# Side-chain swaps in a minibinder against AIR synthase

A leucine at the very end of the AIR synthase chain marked the site addressed by this 94-residue minibinder. In the starting model, the tail bearing that leucine paired with the binder's first strand, while a neighbouring helical stretch of the target met the binder's first helix and sheet. Every structure and binding outcome here came from prediction, and none from measurement.

Target sequence: MGFVGKMGKLATKELKKLLSCIKKDSRVIVPPLPGFDSGVHVLDKKCLVVSTDPCIGVPEKWFGWLLIHYAASDVALFGARPEFCTINLLGNSSTKPETFYNIMSQVCKAAEELKIAVVTGHTGTYQGLSTLLGVCTAYGTTEKEKLITPGGAKPKDHILCVKPVGLETAVNFALTHTTLAERLFGEVRTRELSELVTMQSCVKEALLLAEIGGVHAMHDATEGGLTAALNEMAEASKVGFEINFEKIQIKNEAKVLCKWFKLLDEQVLSMSSTGTVLAAVSPEAKDKVQKELHKKGIEASFLGIFTKKPRRILVKDGKETPFPEKPDDPYERILSGKL

Starting binder sequence: MMTKDEFFELLKTGDYEGYIAKVNGVEYFAARNKKTKAFLLVRAEDKDLKVIVDSGDEPMTFEEIAEAISSNDEIEDGKELARRLIEMMREDEQ

The two are predicted to dock like this:
């Protein structure tokens, strides 16, 4: 069982139009906003951070694990420990009871590892669905002053990228197109990649960054990769940035895929990288953050800086060019089965 | 029988579009000649690839491909395999 490609997100203009009918409420600290994967509302003297996220088109073996971790990662990226979740599993006419049992076993194991309580949920089968769909809503509380969002970046903050670009794409390719992966990467490397699905969670990395301090913004590089995530952070924070292409750490096997599929730099920047975290790190915290990540064995690199001027610049071979405005994510093509 | 190297070397010629589909845990590879519309379908085995359909140099229509796959007793769920492969090939050939 492999991964199935995704069709894409709504464009920012269309999403803003969709969200425009939602009434403001003073109890909502962070409302639904483009590029914000969690929302925040008051809860007594604290803030409740909540995210809801689908899980679809993934192997059954990993479905329950990813279902929780996708949503839990969104909560952690806002600086809150995910504490509770709800689980909604919607099967189609060919979904067997054993599939629900296997997924719930995975959910329970992942929830225990994360110390998340499953509060409620739903299961059912529906003739109108083409495939199994899961939805997880995760939430936890934190203090208002500890919140981190994509919109907190400040001029002169360093741009940190935690975990390599293309890790998700390489892992999902190895699990989906195993024979070709073995030819391209070798059998041993393909097997090792298949065990790295857990790197698609950033709960650990996000919570560590929040604990260290001096992290002004966080955002993960999911669909649309660095291109989408950096543009969203810059837009939400009202800053520009300059990054160096040569400082981007790309997973070695993703480099092999880039060569095989003859990807352009714009596509490399856009490669889906779920689990990879971008952070705005204050100049004062840079060395401490780097040291703590190194101590934990977590791969990371500093790509550049956020700037006061709203220009978004990519530097490659010493040459400045405009950073791409729109992602061109090759994930669908790479996973499609089209060689 | 065909080796995995032989199949992927065929794709490197630039004359063929390549496709992968996995149905019921079984991996299949297809090659479609860009000009002639010849069709080759192989099934992944432990060591090598078993040739399932090979039109040689002759073209096959999507209807002929679907029939060849669906009527083959060696293919579990051949209708689904055919549907997936033809969907990809139609997208390329539009």
């Amino acid at each position: 069982m492999g991964f199935v490609g995704k069709m894409g997100k709504l464009a920012t203009k269309e999403l803003k139009k969709l969200l425009s009918c939602i009434k403001k409420d003073s109890r909502v600290i962070v409302p639904p906003l483009p590029g914000f994967d969690s929302g925040v509302h008051v809860l007594d003297k604290k803030c409740l951070v909540v995210s809801t996220d689908p899980c679809i088109g993934v192997p059954e073996k990993w479905f329950g694990w990813l279902l929780i971790h996708y949503a839990a990662s969104d909560v952690a990226l806002f600086g809150a420990r995910p504490e509770f979740c709800t689980i909604n599993l919607l099967g189609n006419s060919s979904t067997k009871p054993e599939t629900f049992y296997n997924i719930m076993s995975q959910v329970c194991k992942a929830a225990e590892e994360l110390k998340i309580a499953v509060v409620t949920g739903h299961t059912g089968t529906y003739q109108g669905l083409s495939t199994l769909l899961g939805v997880c809503t995760a939430y936890g509380t934190t203090e208002k002053e500890k919140l981190i969002t994509p919109g907190g970046a400040k001029p002169k903050d360093h741009i940190l990228c935690v975990k390599p670009v293309g890790l998700e794409t390489a892992v999902n390719f190895a699990l989906t197109h195993t024979t070709l992966a073995e030819r391209l990467f070798g059998e041993v490397r393909t097997r090792e990649l298949s065990e790295l699905v857990t790197m698609q969670s950033c709960v650990k990395e996000a919570l560590l960054l929040a604990e260290i301090g001096g992290v002004h913004a966080m955002h993960d590089a999911t669909e649309g990769g660095l291109t989408a995530a950096l543009n969203e952070m810059a837009e939400a924070s009202k800053v520009g940035f300059e990054i160096n292409f040569e400082k981007i750490q790309i997973k070695n096997e993703a480099k092999v895929l880039c060569k095989w599929f003859k990807l352009l730099d714009e596509q490399v920047l856009s490669m889906s990288s779920t689990g990879t975290v971008l952070a705005a790190v204050s100049p004062e915290a840079k060395d401490k953050v780097q040291k703590e990540l190194h101590k934990k064995g977590i791969e990371a690199s500093f790509l550049g800086i956020f700037t006061k001027k709203p220009r978004r610049i990519l530097v490659k071979d010493g040459k400045e060019t405009p950073f791409p405005e729109k992602p061109d994510d090759p994930y669908e093509r790479i996973l499609s089965g089209k060689l | 029988m065909m080796t995995k190297d032989e199949f992927f070397e065929l794709l490197k010629t630039g004359d063929y579009e390549g496709y992968i589909a996995k149905v019921n845990g079984v991996e299949y590879f297809a090659a479609r000649n860009k000009k002639t519309k010849a069709f080759l379908l192989v099934r992944a085995e432990d060591k090598d690839l078993k040739v399932i359909v090979d039109s040689g140099d002759e073209p096959m229509t999507f209807e002929e491909i679907a029939e060849a796959i669906s009527s083959n007793d060696e293919i579990e769920d051949g209708k689904e395999l055919a549907r997936r492969l033809i969907e990809m090939m139609r997208e390329d050939e539009q």

Each design was compared with the parent sequence, meaning the best binder up to that point.

Design 1. The swap F8Y, in the binder's first helix, reduced predicted binding. Phe8 had rested against target Leu180 and Arg183, whereas the tyrosine variant could not be placed reliably on the target. The added hydroxyl may have been hard to accommodate in these surroundings. The starting sequence was kept.

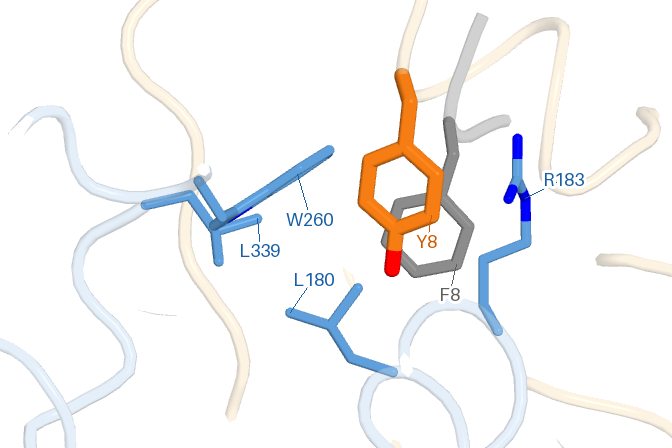
The F8Y swap, with the old side chain in gray, the new one in orange, and target Leu180, Arg183, Trp260 and Leu339 in blue. These views use one predicted model apiece and draw its polar contacts as dashes; the text counts only contacts that most of the models share.

Design 2. With I20E in the first strand, computed binding went up. Ile20 had touched target His177, Leu180 and Leu339 and formed a backbone hydrogen bond with Gly337. Glutamate kept that bond and traded the Leu180 contact for packing against Gly337, while binder Phe29 gained a contact with target Leu339. A closer fit around the tail may explain the gain. I20E entered the parent sequence.

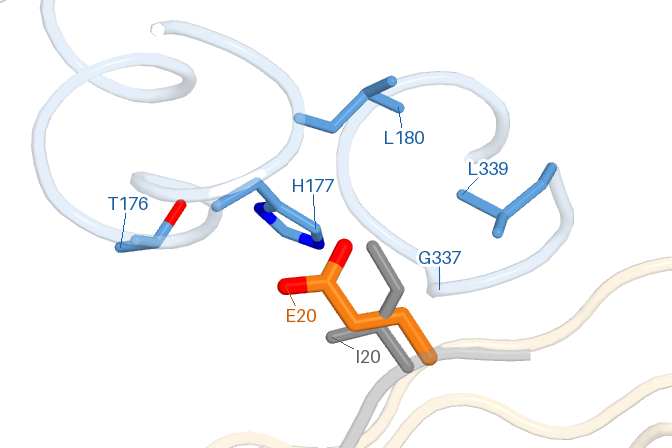
The I20E swap beside target Thr176, His177, Leu180, Gly337 and Leu339.

Design 3. F8Y, repeated on the new parent sequence, sharply reduced predicted binding. Phe8 had contacted target Trp260 as well as Leu180 and Arg183, and tyrosine again left no dependable model of the complex. I20E had not made the hydroxyl tolerable, and the swap was dropped.

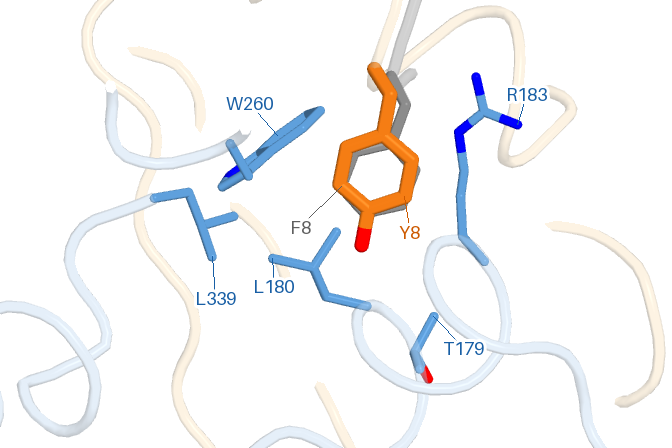
The F8Y swap with target Thr179, Leu180, Arg183, Trp260 and Leu339.

Design 4. K37G, in the third strand, left predicted binding essentially unchanged. Neither lysine nor glycine made a lasting contact with the target, consistent with a position outside the interface. Lys37 was retained.

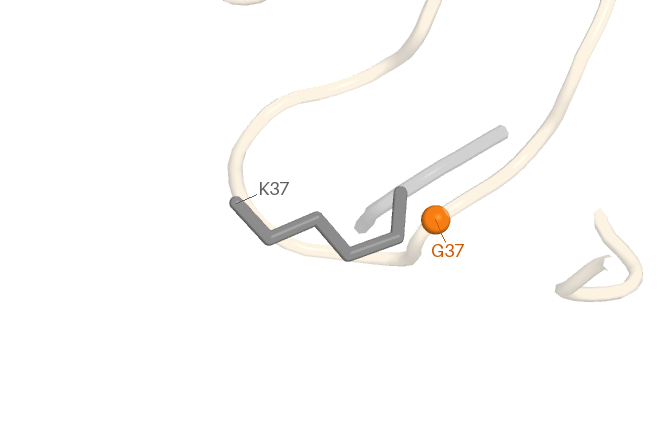
The K37G swap, with no target residue near enough to be drawn.

Design 5. Computed binding went down steeply with M88Q, in the third helix. Met88 had lain against Gly337 and Lys338 of the target tail, and the variant had no trustworthy bound arrangement. Glutamine is similar in length but ends in a polar amide, suggesting that the nonpolar character of methionine mattered. Met88 stayed.

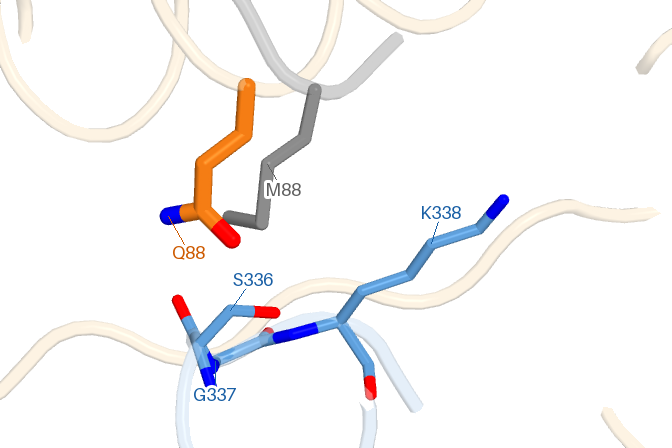
The M88Q swap near target Ser336, Gly337 and Lys338.

Design 6. F29I, in the second strand, reduced predicted binding. Phe29 had spanned target Thr179 and Leu339, but isoleucine reached only Thr179, and binder Leu11 also lost Leu339. New contacts from binder Lys4 to target Glu182 (a salt bridge) and from binder Phe8 to target Thr179 apparently did not make up for looser packing around the terminal leucine. The swap was discarded.

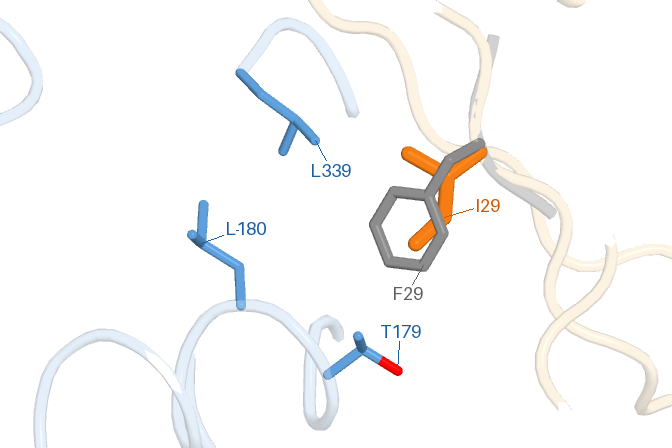
The F29I swap alongside target Thr179, Leu180 and Leu339.

Design 7. After D92T, in the third helix, predicted binding was about the same. Asp92 had formed a salt bridge with target Lys338, which threonine only grazed. That charge pair seemed dispensable, perhaps because binder Glu91 could pair with the same lysine. The parent sequence kept Asp92.

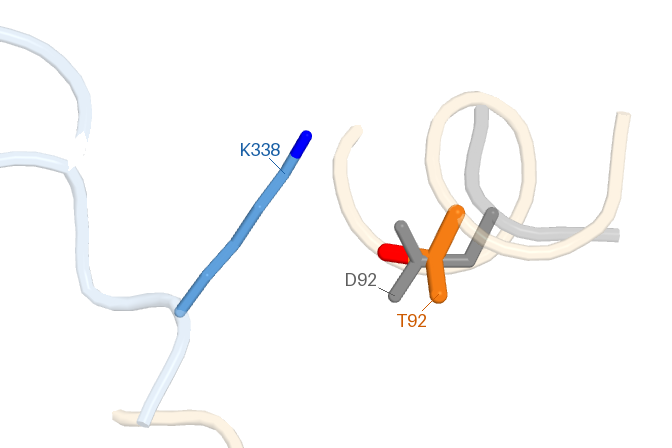
The D92T swap next to target Lys338.

Design 8. F29R caused a large reduction in predicted binding. In place of the ring lying against target Thr179 and Leu339, the binder carried a flexible, charged side chain, and no convincing complex emerged. Arginine was probably a poor substitute for nonpolar packing against the leucine. Phe29 remained.

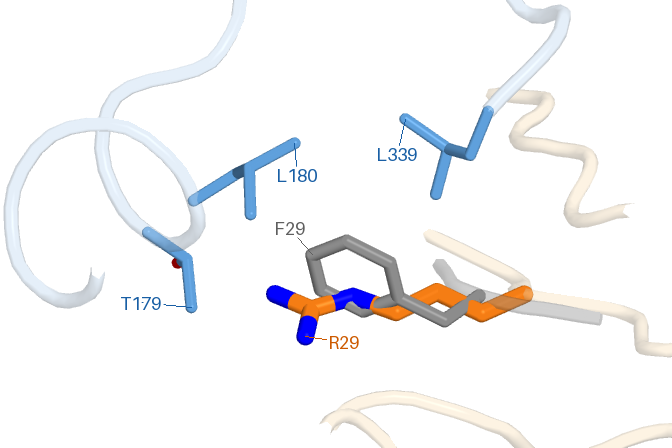
The F29R swap with target Thr179, Leu180 and Leu339.

Design 9. K22Y in the first strand and E27M in the second together sent computed binding far down. Lys22 had only brushed target Leu175 and Thr176, while Glu27 had hydrogen-bonded to the backbone of target Thr178 and Thr179 and to the Thr179 side chain. The variant could not be positioned with confidence. Methionine cannot reproduce a carboxylate's hydrogen bonds, but the bulky tyrosine may also have interfered, and the two effects were not separated. Neither swap was kept.

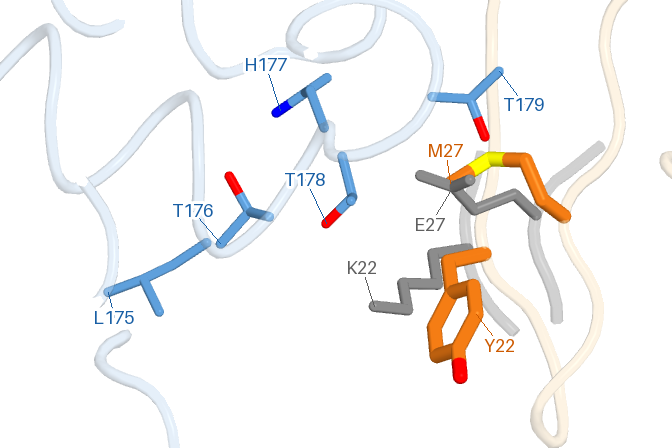
The K22Y and E27M swaps beside target Leu175, Thr176, His177, Thr178 and Thr179.

Design 10. Predicted binding was greatly reduced by G18Y, in the first strand. Gly18 had shared a backbone hydrogen bond with target Leu339, and with tyrosine the binder found no reliable placement. A large, rigid ring may have crowded the pairing of strand and tail. The swap was rejected.

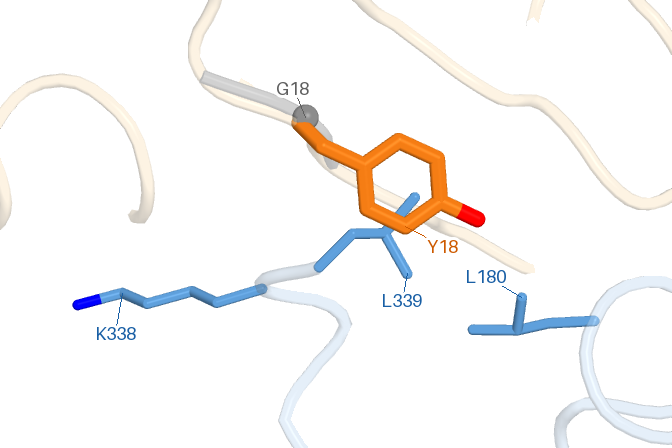
The G18Y variant laid onto the earlier design's pose, with target Leu180, Lys338 and Leu339.

Design 11. G18M, at the same position, left predicted binding about level. Methionine preserved the backbone bond to target Leu339 and packed against that residue, but binder Leu11 and Glu20 lost their own contacts with it. Leu11 now touched target Trp260, and binder Glu27 packed against target Thr179. A flexible side chain thus appeared to fit, redistributing contacts without net benefit. Gly18 was retained.

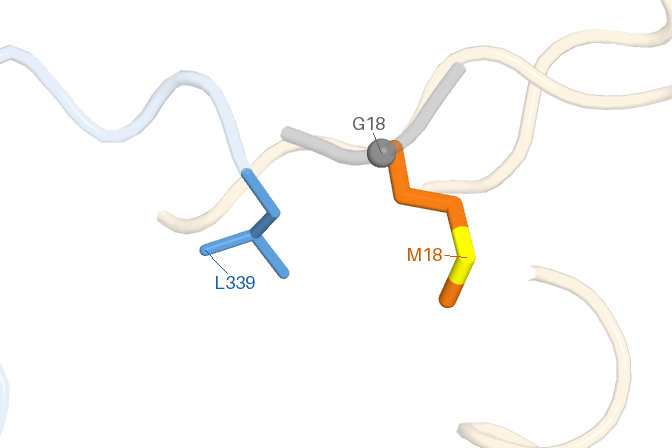
The G18M swap next to target Leu339.

Design 12. E17R, in the first strand, improved predicted binding. Neither residue held a steady contact with the target, so the contacts did not explain why this charge reversal helped. Arg17 joined Glu20 in the parent sequence.

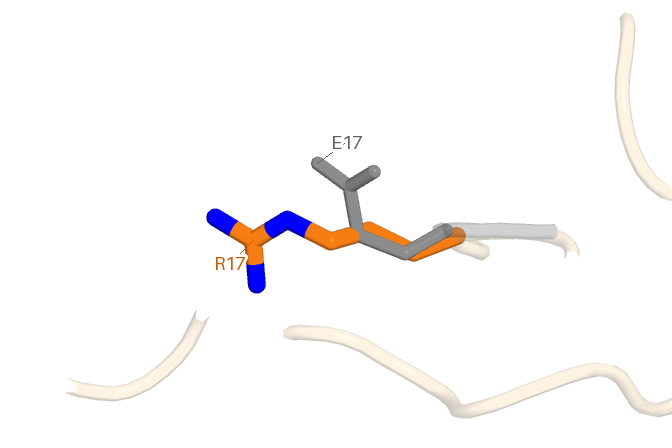
The E17R swap, with no target residue within drawing distance.

Design 13. Computed binding went up with E20F. In the parent sequence, Glu20 had hydrogen-bonded to target His177 and packed against His177, Gly337 and Leu339. Phenylalanine gave up the bond to histidine but kept the packing and the backbone bond to Gly337, and binder Glu9 gained a salt bridge with target Arg183. A broad aromatic face plausibly covered this surface better, without the cost of partly burying a charge. Phe20 was carried forward.

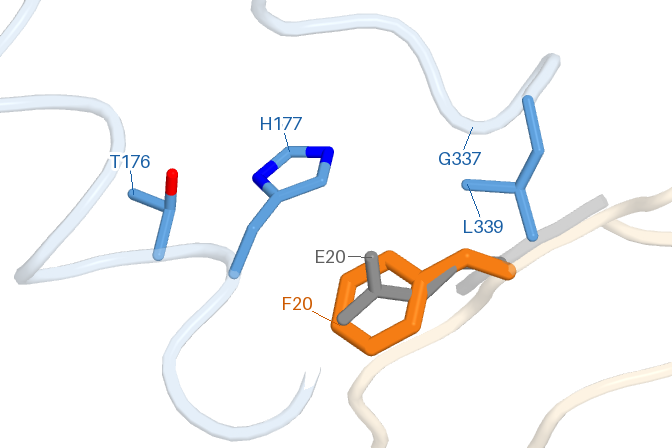
The E20F swap among target Thr176, His177, Gly337 and Leu339.

Design 14. The paired swaps K4L and F8Y, both in the first helix, greatly improved predicted binding. Lys4 had touched only target Thr179, whereas leucine also reached Leu180 and Arg183. Tyr8 kept the contact with target Leu180 and exchanged Arg183 for Trp260. Binder Lys22 and Glu27 gained hydrogen bonds to target Thr178. Target Arg183 lost its salt bridge with binder Glu9, but was also no longer close to the like charge of binder Lys12. Leucine may have seated the helix in a way that accommodated tyrosine. However, K4L was never tested alone, and positions 17 and 20 had changed since the earlier F8Y designs, so neither swap could be given the credit. Both were adopted.

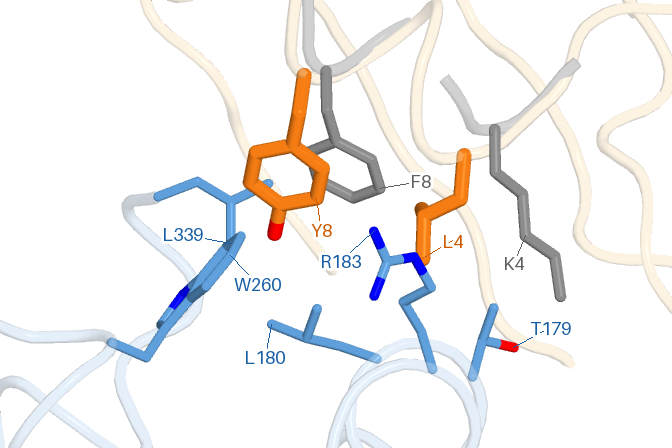
The K4L and F8Y swaps, with the old binder laid onto the new pose, near target Thr179, Leu180, Arg183, Trp260 and Leu339.

Design 15. With F29H, computed binding went down by a wide margin. The binder took up a different pose, in which His29 met target Lys259 instead of Thr179 and Leu339. Histidine is aromatic but smaller and more polar than phenylalanine, so a ring alone seemed insufficient. The parent sequence stood.

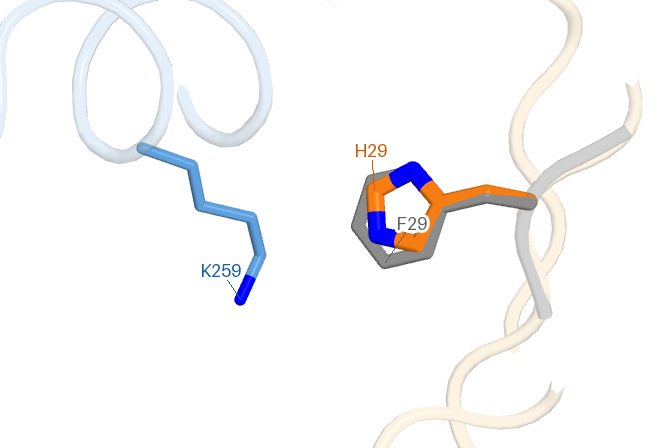
The F29H swap, with the old binder laid onto the new pose, near target Lys259.

Design 16. F20M reduced predicted binding. Methionine kept the backbone bond to target Gly337 and the contacts with His177 and Leu339, but lacked the packing against Thr176 and Gly337 that Phe20 had made in this parent. Binder Glu27 also lost a hydrogen bond to target Thr178, although binder Lys47 gained a salt bridge with target Glu187. The narrower side chain probably covered less of the site, and Phe20 was kept.

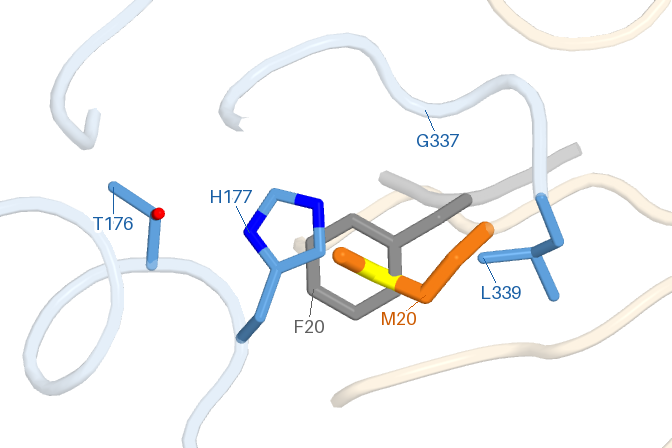
The F20M swap among target Thr176, His177, Gly337 and Leu339.

Design 14 was the best overall, differing from the start by K4L, F8Y, E17R and I20F. Its predicted binding was greatly improved over that of the starting binder, and its interface was modelled with confidence.

Final binder sequence: MMTLDEFYELLKTGDYRGYFAKVNGVEYFAARNKKTKAFLLVRAEDKDLKVIVDSGDEPMTFEEIAEAISSNDEIEDGKELARRLIEMMREDEQ

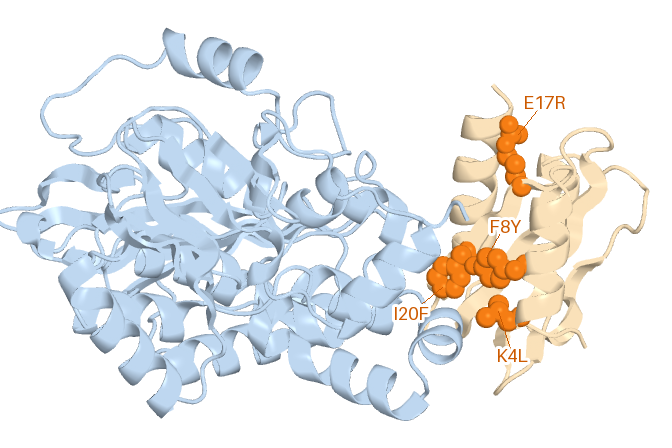
The whole final complex, with the target in pale blue, the binder in pale orange, and side chains that differ from the start as orange spheres.

The predictions favored a binder that held both the target's tail and its helical patch. At the tail, binder positions 18 and 20 supplied backbone hydrogen bonds to target Leu339 and Gly337, with binder Leu11, Tyr19, Phe20, Phe29 and Met88 packed around them. Phenylalanine did best at position 20, although glutamate's advantage over isoleucine suggested that fit counted for more than hydrophobicity alone. Position 29 favored a large nonpolar ring, and position 88 favored methionine over a polar amide.

At the helical patch, the models favored binder Leu4 and Tyr8 as a pair around target Leu180, with binder Lys22 and Glu27 providing hydrogen bonds around target Thr178 and Thr179. Binder Arg17 was preferred for no evident structural reason, while the Lys37 side chain and the Asp92 salt bridge appeared to matter little. The binder changes that the predictions argued against were isoleucine, arginine or histidine at 29, methionine in place of Phe20, glutamine at 88, tyrosine at 18, K22Y combined with E27M, and F8Y on its own.